Scientist: A leucine on an exposed helix, with acidic residues nearby, marks the middle of this site. The target is an acyl carrier protein from Gammaproteobacteria, and the design is an 82-residue minibinder.

The target sequence is: MELIFQSFFHQQKTSEAIMFSLNELKTIIETRFKMDVSKTSGDTSLEDIGFDSLSQLDLAQAIHKQHGIKISDDDMESISTLDDVVNYVSGKLS

The starting binder is: SSDVEEIVERFEDKLEELIEEDDEEFARLALRFILRRLAKSLPSEDRRRFVERKLSRLIEIAEEHGYEEFVEELRKIIEELR

The predicted pose of the binder on its target:
């Protein structure tokens, strides 16, 4: 029983290491952009929390440097919410 | 308006940073993304001329670093603004 739980935690940790989460996105936003988004829901738009076009590029650059994922300019136009970012990046990492 | 001017100035600083870090690929992506946003919001020739002057300076910097594809993209954009 305990070995099964430890294996589950190991598997979950491995998945987190290759996946991009809302918590990781919020950490990037809080540390690089000095915004408090701890209570922000994932369906909130980047524009609603105060991002402009350059802030969106800075976020895309941070993700690129941390995970090697390039968000194309076409895809950046279609990304609106925090959940959109998480879904895009985690889909690329899968 | 002052919003467009501010975005152009901050964008220029970002592109210079990317060029200095030898990140031409991301500089080109950033240029295309910002220009799509500016194309949607450029209401007057005065704003277009202001953007053109700033992009001309970036051509000089990119040429010094040998970023030929980036220079080509900047030149095309300036021609489209005319």
């Amino acid at each position: 029983m305990e070995l099964i739980f430890q294996s589950f935690f190991h598997q979950q940790k491995t998945s987190e290491a290759i996946m991009f989460s809302l918590n990781e996105l919020k950490t990037i936003i809080e540390t690089r952009f000095k915004m408090d988004v701890s209570k922000t829901s994932g369906d909130t738009s980047l524009e609603d929390i105060g991002f402009d076009s350059l802030s969106q590029l800075d976020l895309a650059q941070a993700i690129h440097k941390q995970h090697g994922i390039k968000i194309s300019d076409d895809d950046m136009e279609s990304i609106s919410t925090l959940d959109d970012v998480v879904n895009y990046v985690s889909g690329k990492l899968s | 308006s002052s919003d467009v001017e501010e975005i152009v100035e901050r964008f220029e600083d970002k592109l210079e940073e990317l060029i200095e870090e030898d990140d031409e690929e991301f500089a080109r992506l950033a240029l295309r993304f910002i220009l799509r946003r500016l194309a949607k919001s450029l209401p007057s020739e005065d704003r277009r001329r202001f953007v053109e002057r700033k992009l001309s300076r970036l051509i000089e910097i990119a040429e010094e670093h040998g970023y030929e594809e980036f220079v080509e993209e900047l030149r095309k954009i300036i021609e489209e603004l005319r």

How do they fit together?

Colleague: Every structure and every effect on binding here is a computed prediction, not a measurement. That leucine is target L57, covered by A30, F33 and I34 of the binder's second helix. Along the same helix, R32, R36, R37 and K40 form salt bridges with an acidic patch, target D73, D74 and E77. The binder's first helix lies against target L54.

Scientist: What happens to a candidate with the binder mutations F33I, R37D, R53E and E72R?

Colleague: It ranks worse than the start. Binder I33 still touches target L57 and M76, but lacks the ring's reach to S53, Q56 and E77. Binder D37 keeps a hydrogen bond to target S53 while losing the arginine's links to Q56 and E77, and binder R36 and K40 each lose a salt bridge. The other two mutations lie off the interface, so positions 33 and 37 are the likelier causes.

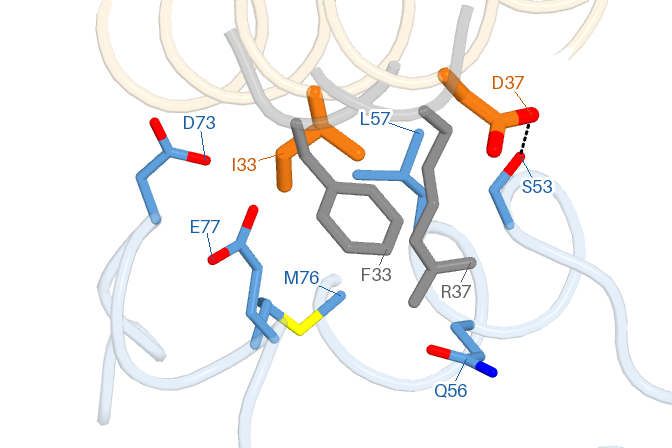
F33I and R37D are shown near target S53, Q56, L57, D73, M76 and E77, with old side chains gray, new ones orange and target residues blue. In every panel, a dashed line is a polar contact in that particular model; the text counts only contacts that most of the models share.

Scientist: And P43G, in a binder loop?

Colleague: Computed binding goes up, and this becomes the parent sequence, on which new candidates are built. Neither residue has a lasting contact with the target. Elsewhere, binder F11 settles against target S53 and L54, and binder D22 hydrogen-bonds to target H64, while binder E21 and K40 lose salt bridges. A more flexible loop may let the helices adjust, but local contacts offer no explanation.

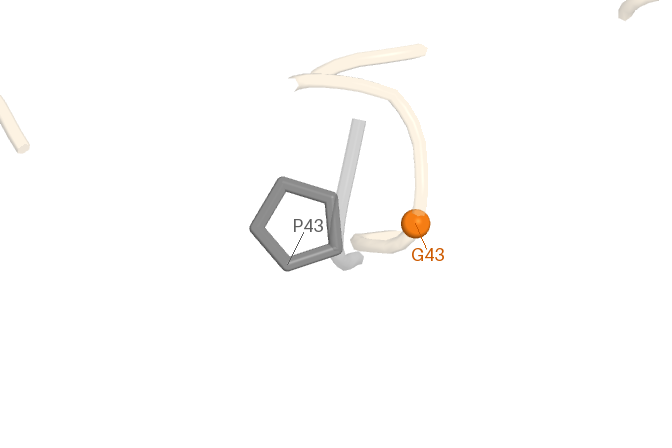
P43G is shown with the old binder laid onto the new pose and no target residue close enough to draw.

Scientist: How about R32K with R37D, on the second helix?

Colleague: Predicted affinity decreases sharply, and the candidate has no reliable placement on the target. In the parent sequence, binder R32 pairs with target D73, and binder R37 with target E77. Lysine preserves the positive charge, whereas aspartate reverses it beside an acidic surface. Repulsion is a plausible cause, though the mutations are not separated.

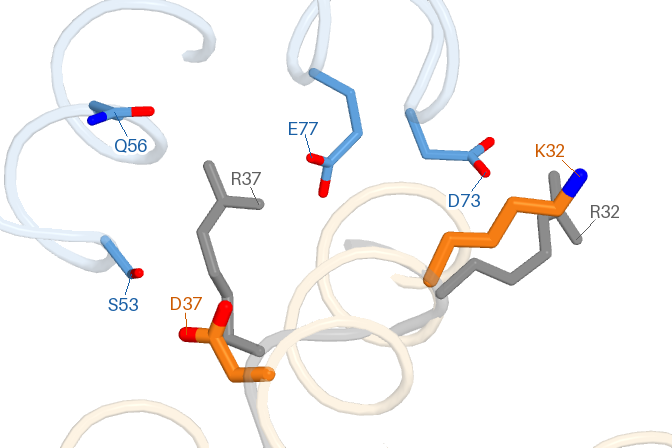
R32K and R37D are laid onto the earlier pose, beside target S53, Q56, D73 and E77.

Scientist: Suppose F11M, R32H, F33I and R37D come together.

Colleague: That set is predicted to be strongly deleterious, leaving no trustworthy bound arrangement. It removes the binder rings that rest on target S53, L54, L57 and M76, along with the arginines facing target D73 and E77. Histidine is mostly uncharged at neutral pH, so packing and charge pairing probably suffer together.

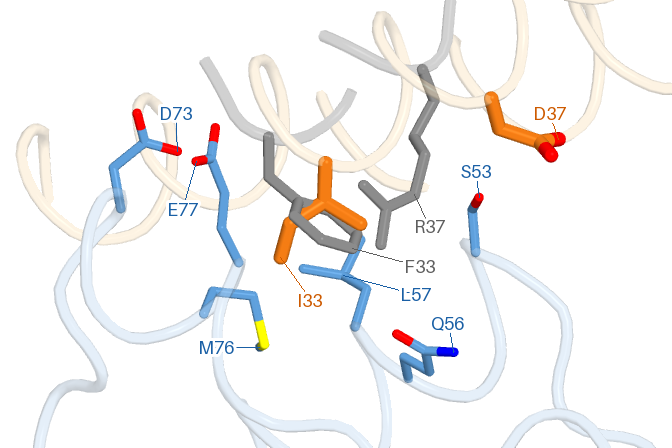
F33I and R37D appear with target S53, Q56, L57, D73, M76 and E77.

Scientist: What about E17A, L29F, R32Y and R36E?

Colleague: This candidate ranks far worse, and its docking is too uncertain to read new contacts from. In the parent sequence, binder E17 only grazes target Q61, and binder L29 rests on target S72. Binder R32 and R36 between them bridge to target D73 and D74, which neither tyrosine nor glutamate can do. That loss may matter most, although a ring at position 29 could also crowd the interface.

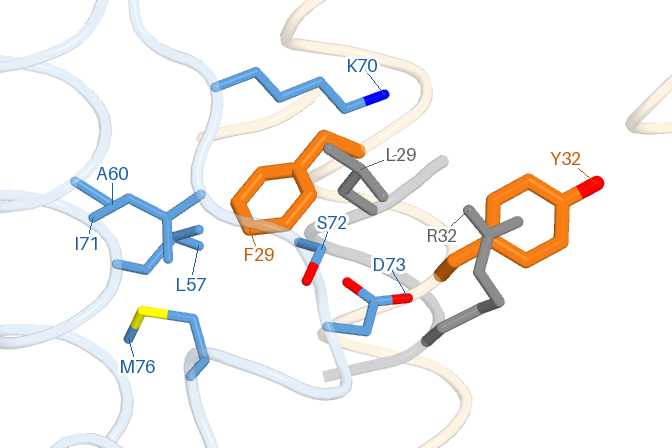
L29F and R32Y are drawn among target L57, A60, K70, I71, S72, D73 and M76.

Scientist: How does a candidate with E9L, E12V, L18I and E25S fare?

Colleague: Predicted affinity increases, and all four mutations enter the parent sequence. Binder L18 touches target Q61, whereas I18 also reaches L57, extending the nonpolar cover over that leucine. Binder S25 replaces a salt bridge to target K70 with a hydrogen bond, and binder F26 gains contact with target L57. Positions 9 and 12 lie outside the interface. Better burial of the leucine is a reasonable guess, but no single mutation can take the credit.

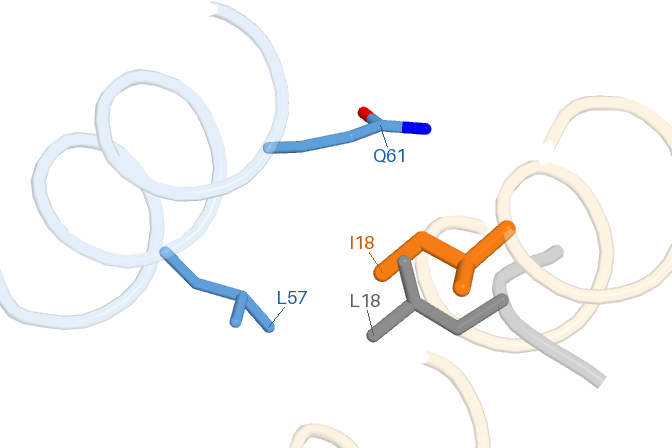
L18I is shown beside target L57 and Q61.

Scientist: What does K14E do, on the first helix?

Colleague: Computed binding goes down steeply, with no convincing complex. Binder K14 lies against target L54, forms a salt bridge with D58 and hydrogen-bonds to Q61. It also sits near a like charge, the target's own R32, so a glutamate might seem attractive. Apparently any relief there is outweighed by placing an acid next to target D58.

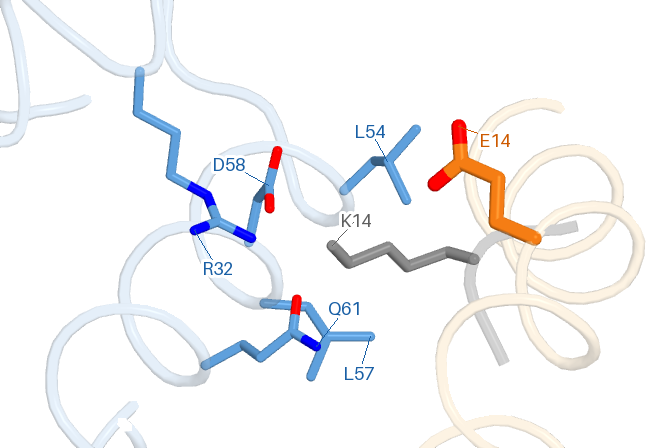
K14E is laid onto the earlier pose, with target R32, L54, L57, D58 and Q61.

Scientist: And F11I, on the same helix?

Colleague: It is predicted to be deleterious. Binder F11 spans target S53 and L54, but I11 reaches only L54. Both side chains are hydrophobic, which suggests that the breadth of the ring counts here.

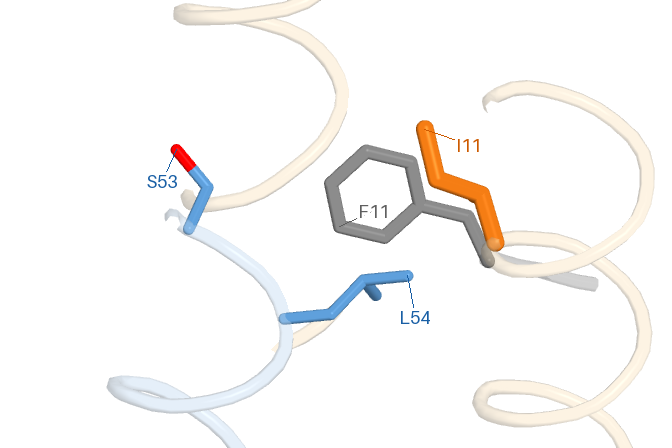
F11I appears next to target S53 and L54.

Scientist: Take D23E, S25E, F33I and R37E together.

Colleague: The candidate ranks worse, despite some new contacts. Binder E23 hydrogen-bonds to target H64, which the shorter aspartate only brushes, and binder E25 regains the salt bridge to target K70. However, binder I33 touches just target M76, giving up the ring's contacts with S53, L57 and D73. Binder E37 cannot keep the bridges to target D73 and E77. Gains at the rim seem unable to repay losses at the centre.

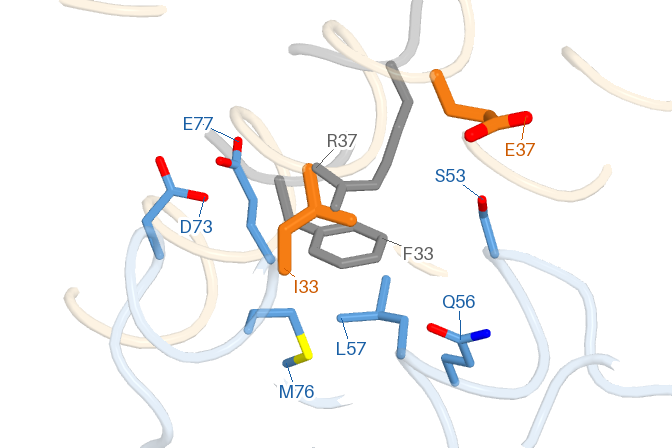
F33I and R37E are shown with target S53, Q56, L57, D73, M76 and E77.

Scientist: What comes of F26V, early in the second helix?

Colleague: Predicted affinity decreases greatly, and the binder finds no well-defined position. Its F26 lies across target L57, A60, Q61 and H64. Valine is probably too short to cover that stretch, and its branching near the backbone is also less favorable in a helix.

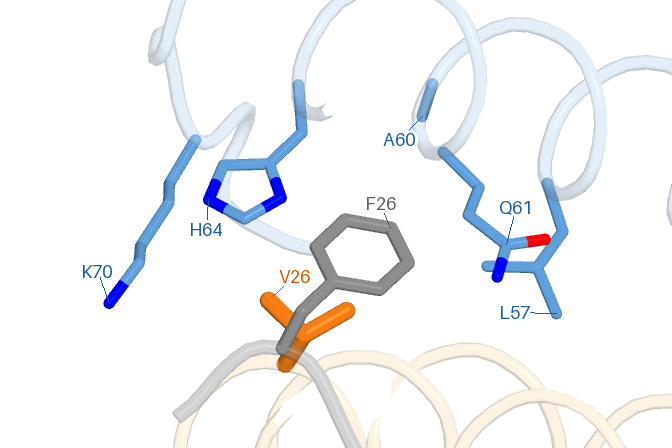
F26V is drawn against target L57, A60, Q61, H64 and K70.

Scientist: And F33L paired with R36N?

Colleague: The pair ranks far worse. Binder L33 touches target D73 and M76 but leaves S53 and L57. Binder N36 hardly reaches target D73, where the arginine bridges to both D73 and D74, and binder R37 loses its bridge to that D73 too. A smaller hydrophobe and a short, neutral amide probably each contribute.

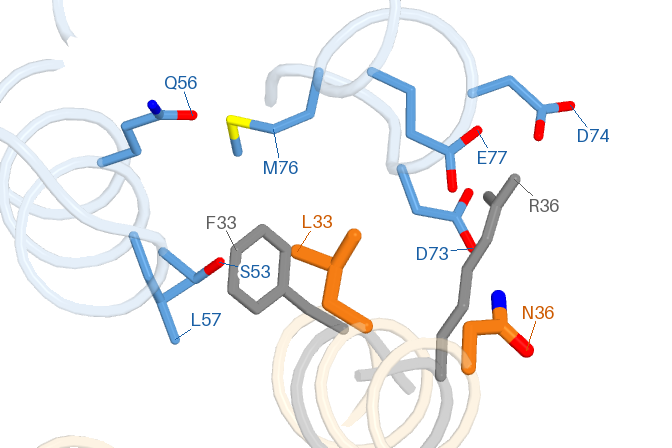
F33L and R36N appear among target S53, Q56, L57, D73, D74, M76 and E77.

Scientist: What is the prediction for F26K with L29I?

Colleague: Computed binding goes down a long way, and no dependable bound structure emerges. Lysine trades the flat ring of binder F26 for a positive charge near target K65 and K70, which may repel it. Isoleucine also reshapes binder position 29, where leucine leans on target K70, so the blame cannot be apportioned.

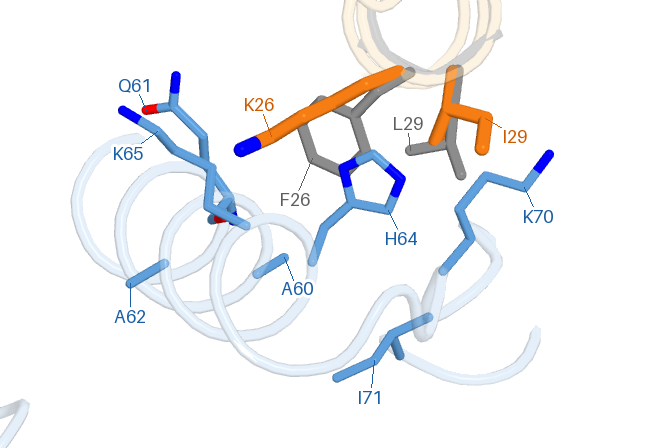
F26K and L29I are laid onto the earlier pose, near target A60, Q61, H64, K65 and K70.

Scientist: How about E16I with L29M?

Colleague: This pair is predicted to be beneficial, and both join the parent sequence. Binder L29 touches only target K70, whereas M29 lies against target L57, S72 and D73. Methionine's flexible, unbranched chain may fit more easily between the leucine and the acidic patch. Binder R32 also gains a bridge to target D73 as binder R37 gives one up. Position 16 makes no stable contact, though an indirect contribution remains possible.

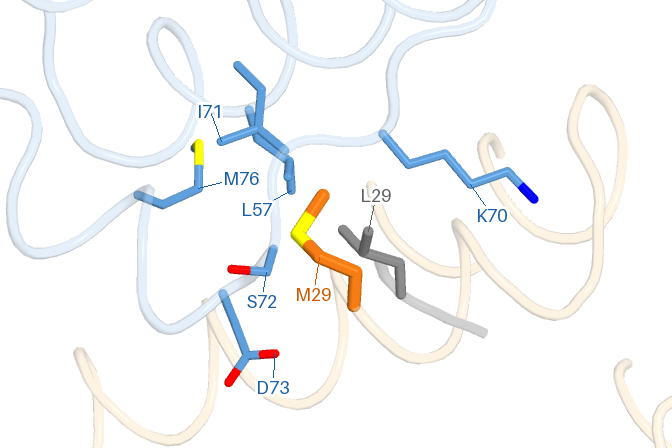
L29M is shown with target L57, K70, I71, S72, D73 and M76.

Scientist: What happens with F33M alone?

Colleague: There is a large decrease in predicted affinity. Binder M33 keeps target L57 and M76, and exchanges S53 for Q56. Nearby, binder M29 slips off target L57 and binder R32 loses its salt bridge, although binder F26 and R36 gain contacts. These exchanges hardly explain so large a drop; perhaps the rigid ring fills the space better and steadies its neighbours.

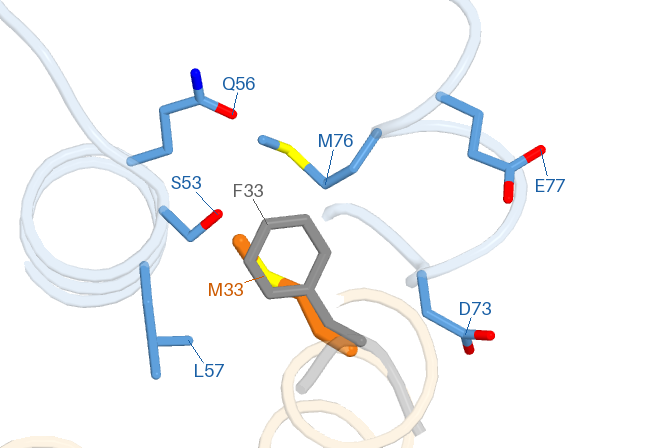
F33M is drawn beside target S53, Q56, L57, D73, M76 and E77.

Scientist: Consider S25E, F26I, R37D and S41D.

Colleague: Computed binding goes down. Binder E25 forms a salt bridge with target K70, but binder I26 sits on target H64 and K70, leaving A60 and Q61. Binder D37 holds on to target S53 while losing Q56 and E77, and position 41 stays out of contact. The mutations at 26 and 37 look the most costly, though neither is isolated here.

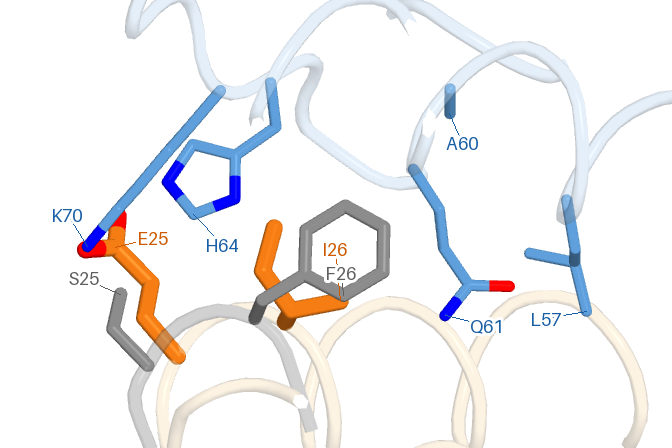
F26I and S25E appear with target L57, A60, Q61, H64 and K70.

Scientist: And the neighbouring mutations M29Y and A30L?

Colleague: They are predicted to be highly deleterious, and the binding geometry becomes uncertain. In the parent sequence, binder M29 and A30 both sit against target L57. Enlarging both may overfill that space and hold the helix away from the target.

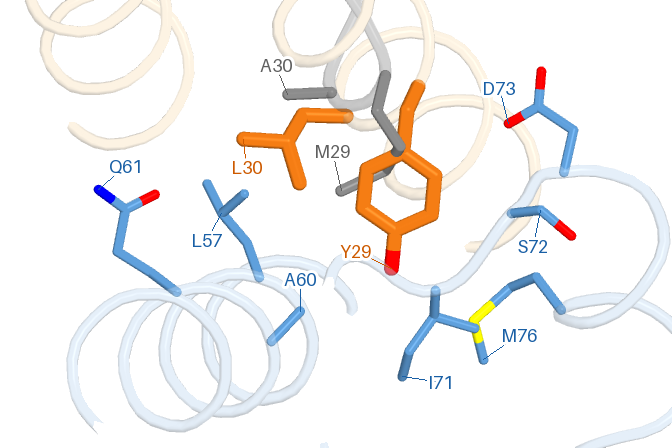
M29Y and A30L are shown among target L57, A60, Q61, I71, S72, D73 and M76.

Scientist: What about I7H, on the first helix?

Colleague: It is predicted to be roughly neutral, and the parent sequence stays as it is. Neither side chain makes a persistent contact with the target. Binder R37 loses its hydrogen bond to target Q56, apparently at little cost.

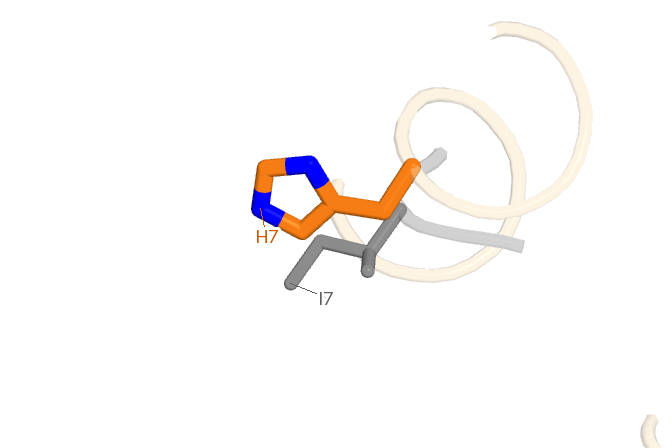
I7H is shown with no target residue near enough to draw.

Scientist: How does F26V fare in the current parent sequence?

Colleague: It ranks worse. Binder V26 retains target H64 but loses the ring's contacts with A60 and Q61. The penalty is milder than before, possibly because the parent sequence now carries E16I and L29M, yet valine still seems too small.

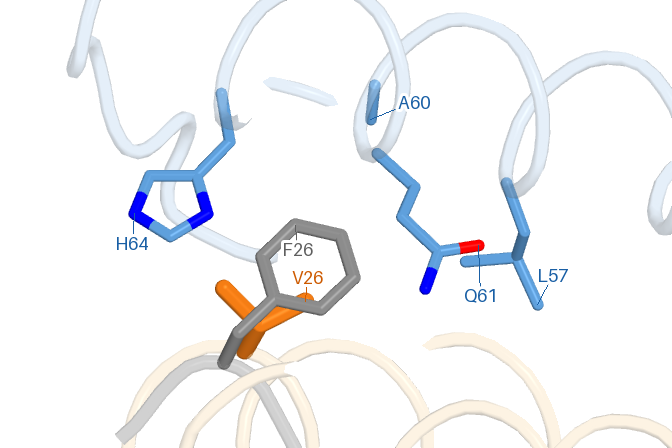
F26V appears beside target L57, A60, Q61 and H64.

Scientist: Which candidate is best overall?

Colleague: The one carrying E9L, E12V, E16I, L18I, E25S, L29M and P43G. It ranks far better than the start, and its interface is predicted with confidence.

Its sequence is: SSDVEEIVLRFVDKLIEIIEEDDESFARMALRFILRRLAKSLGSEDRRRFVERKLSRLIEIAEEHGYEEFVEELRKIIEELR

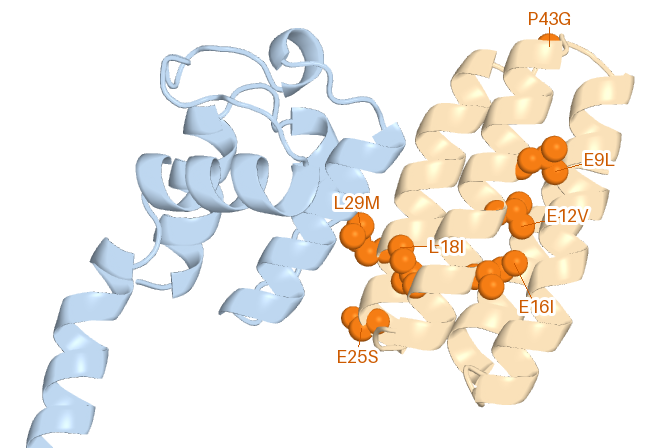
The whole final complex is shown with the target pale blue, the binder pale orange and side chains that differ from the start as orange spheres.

Scientist: So what does this target want from a binder?

Colleague: The predictions favor close nonpolar packing around target L54, L57 and M76. Single mutations support phenylalanine at binder positions 11, 26 and 33. Binder I18, M29, A30 and I34 complete the cover over target L57, though the first three change only alongside other mutations and I34 is never varied.

Around that core, they favor long, positive side chains: binder K14 facing target D58 and, on evidence from combined mutations, binder R32, R36 and R37 facing target D73, D74 and E77. At the rim, a small polar residue at binder position 25 appears sufficient for target K70, and glycine is preferred to proline at loop position 43. They argue against acids opposite the target's acidic residues, replacing the aromatic rings with smaller side chains, and adding bulk at binder positions 29 and 30 together.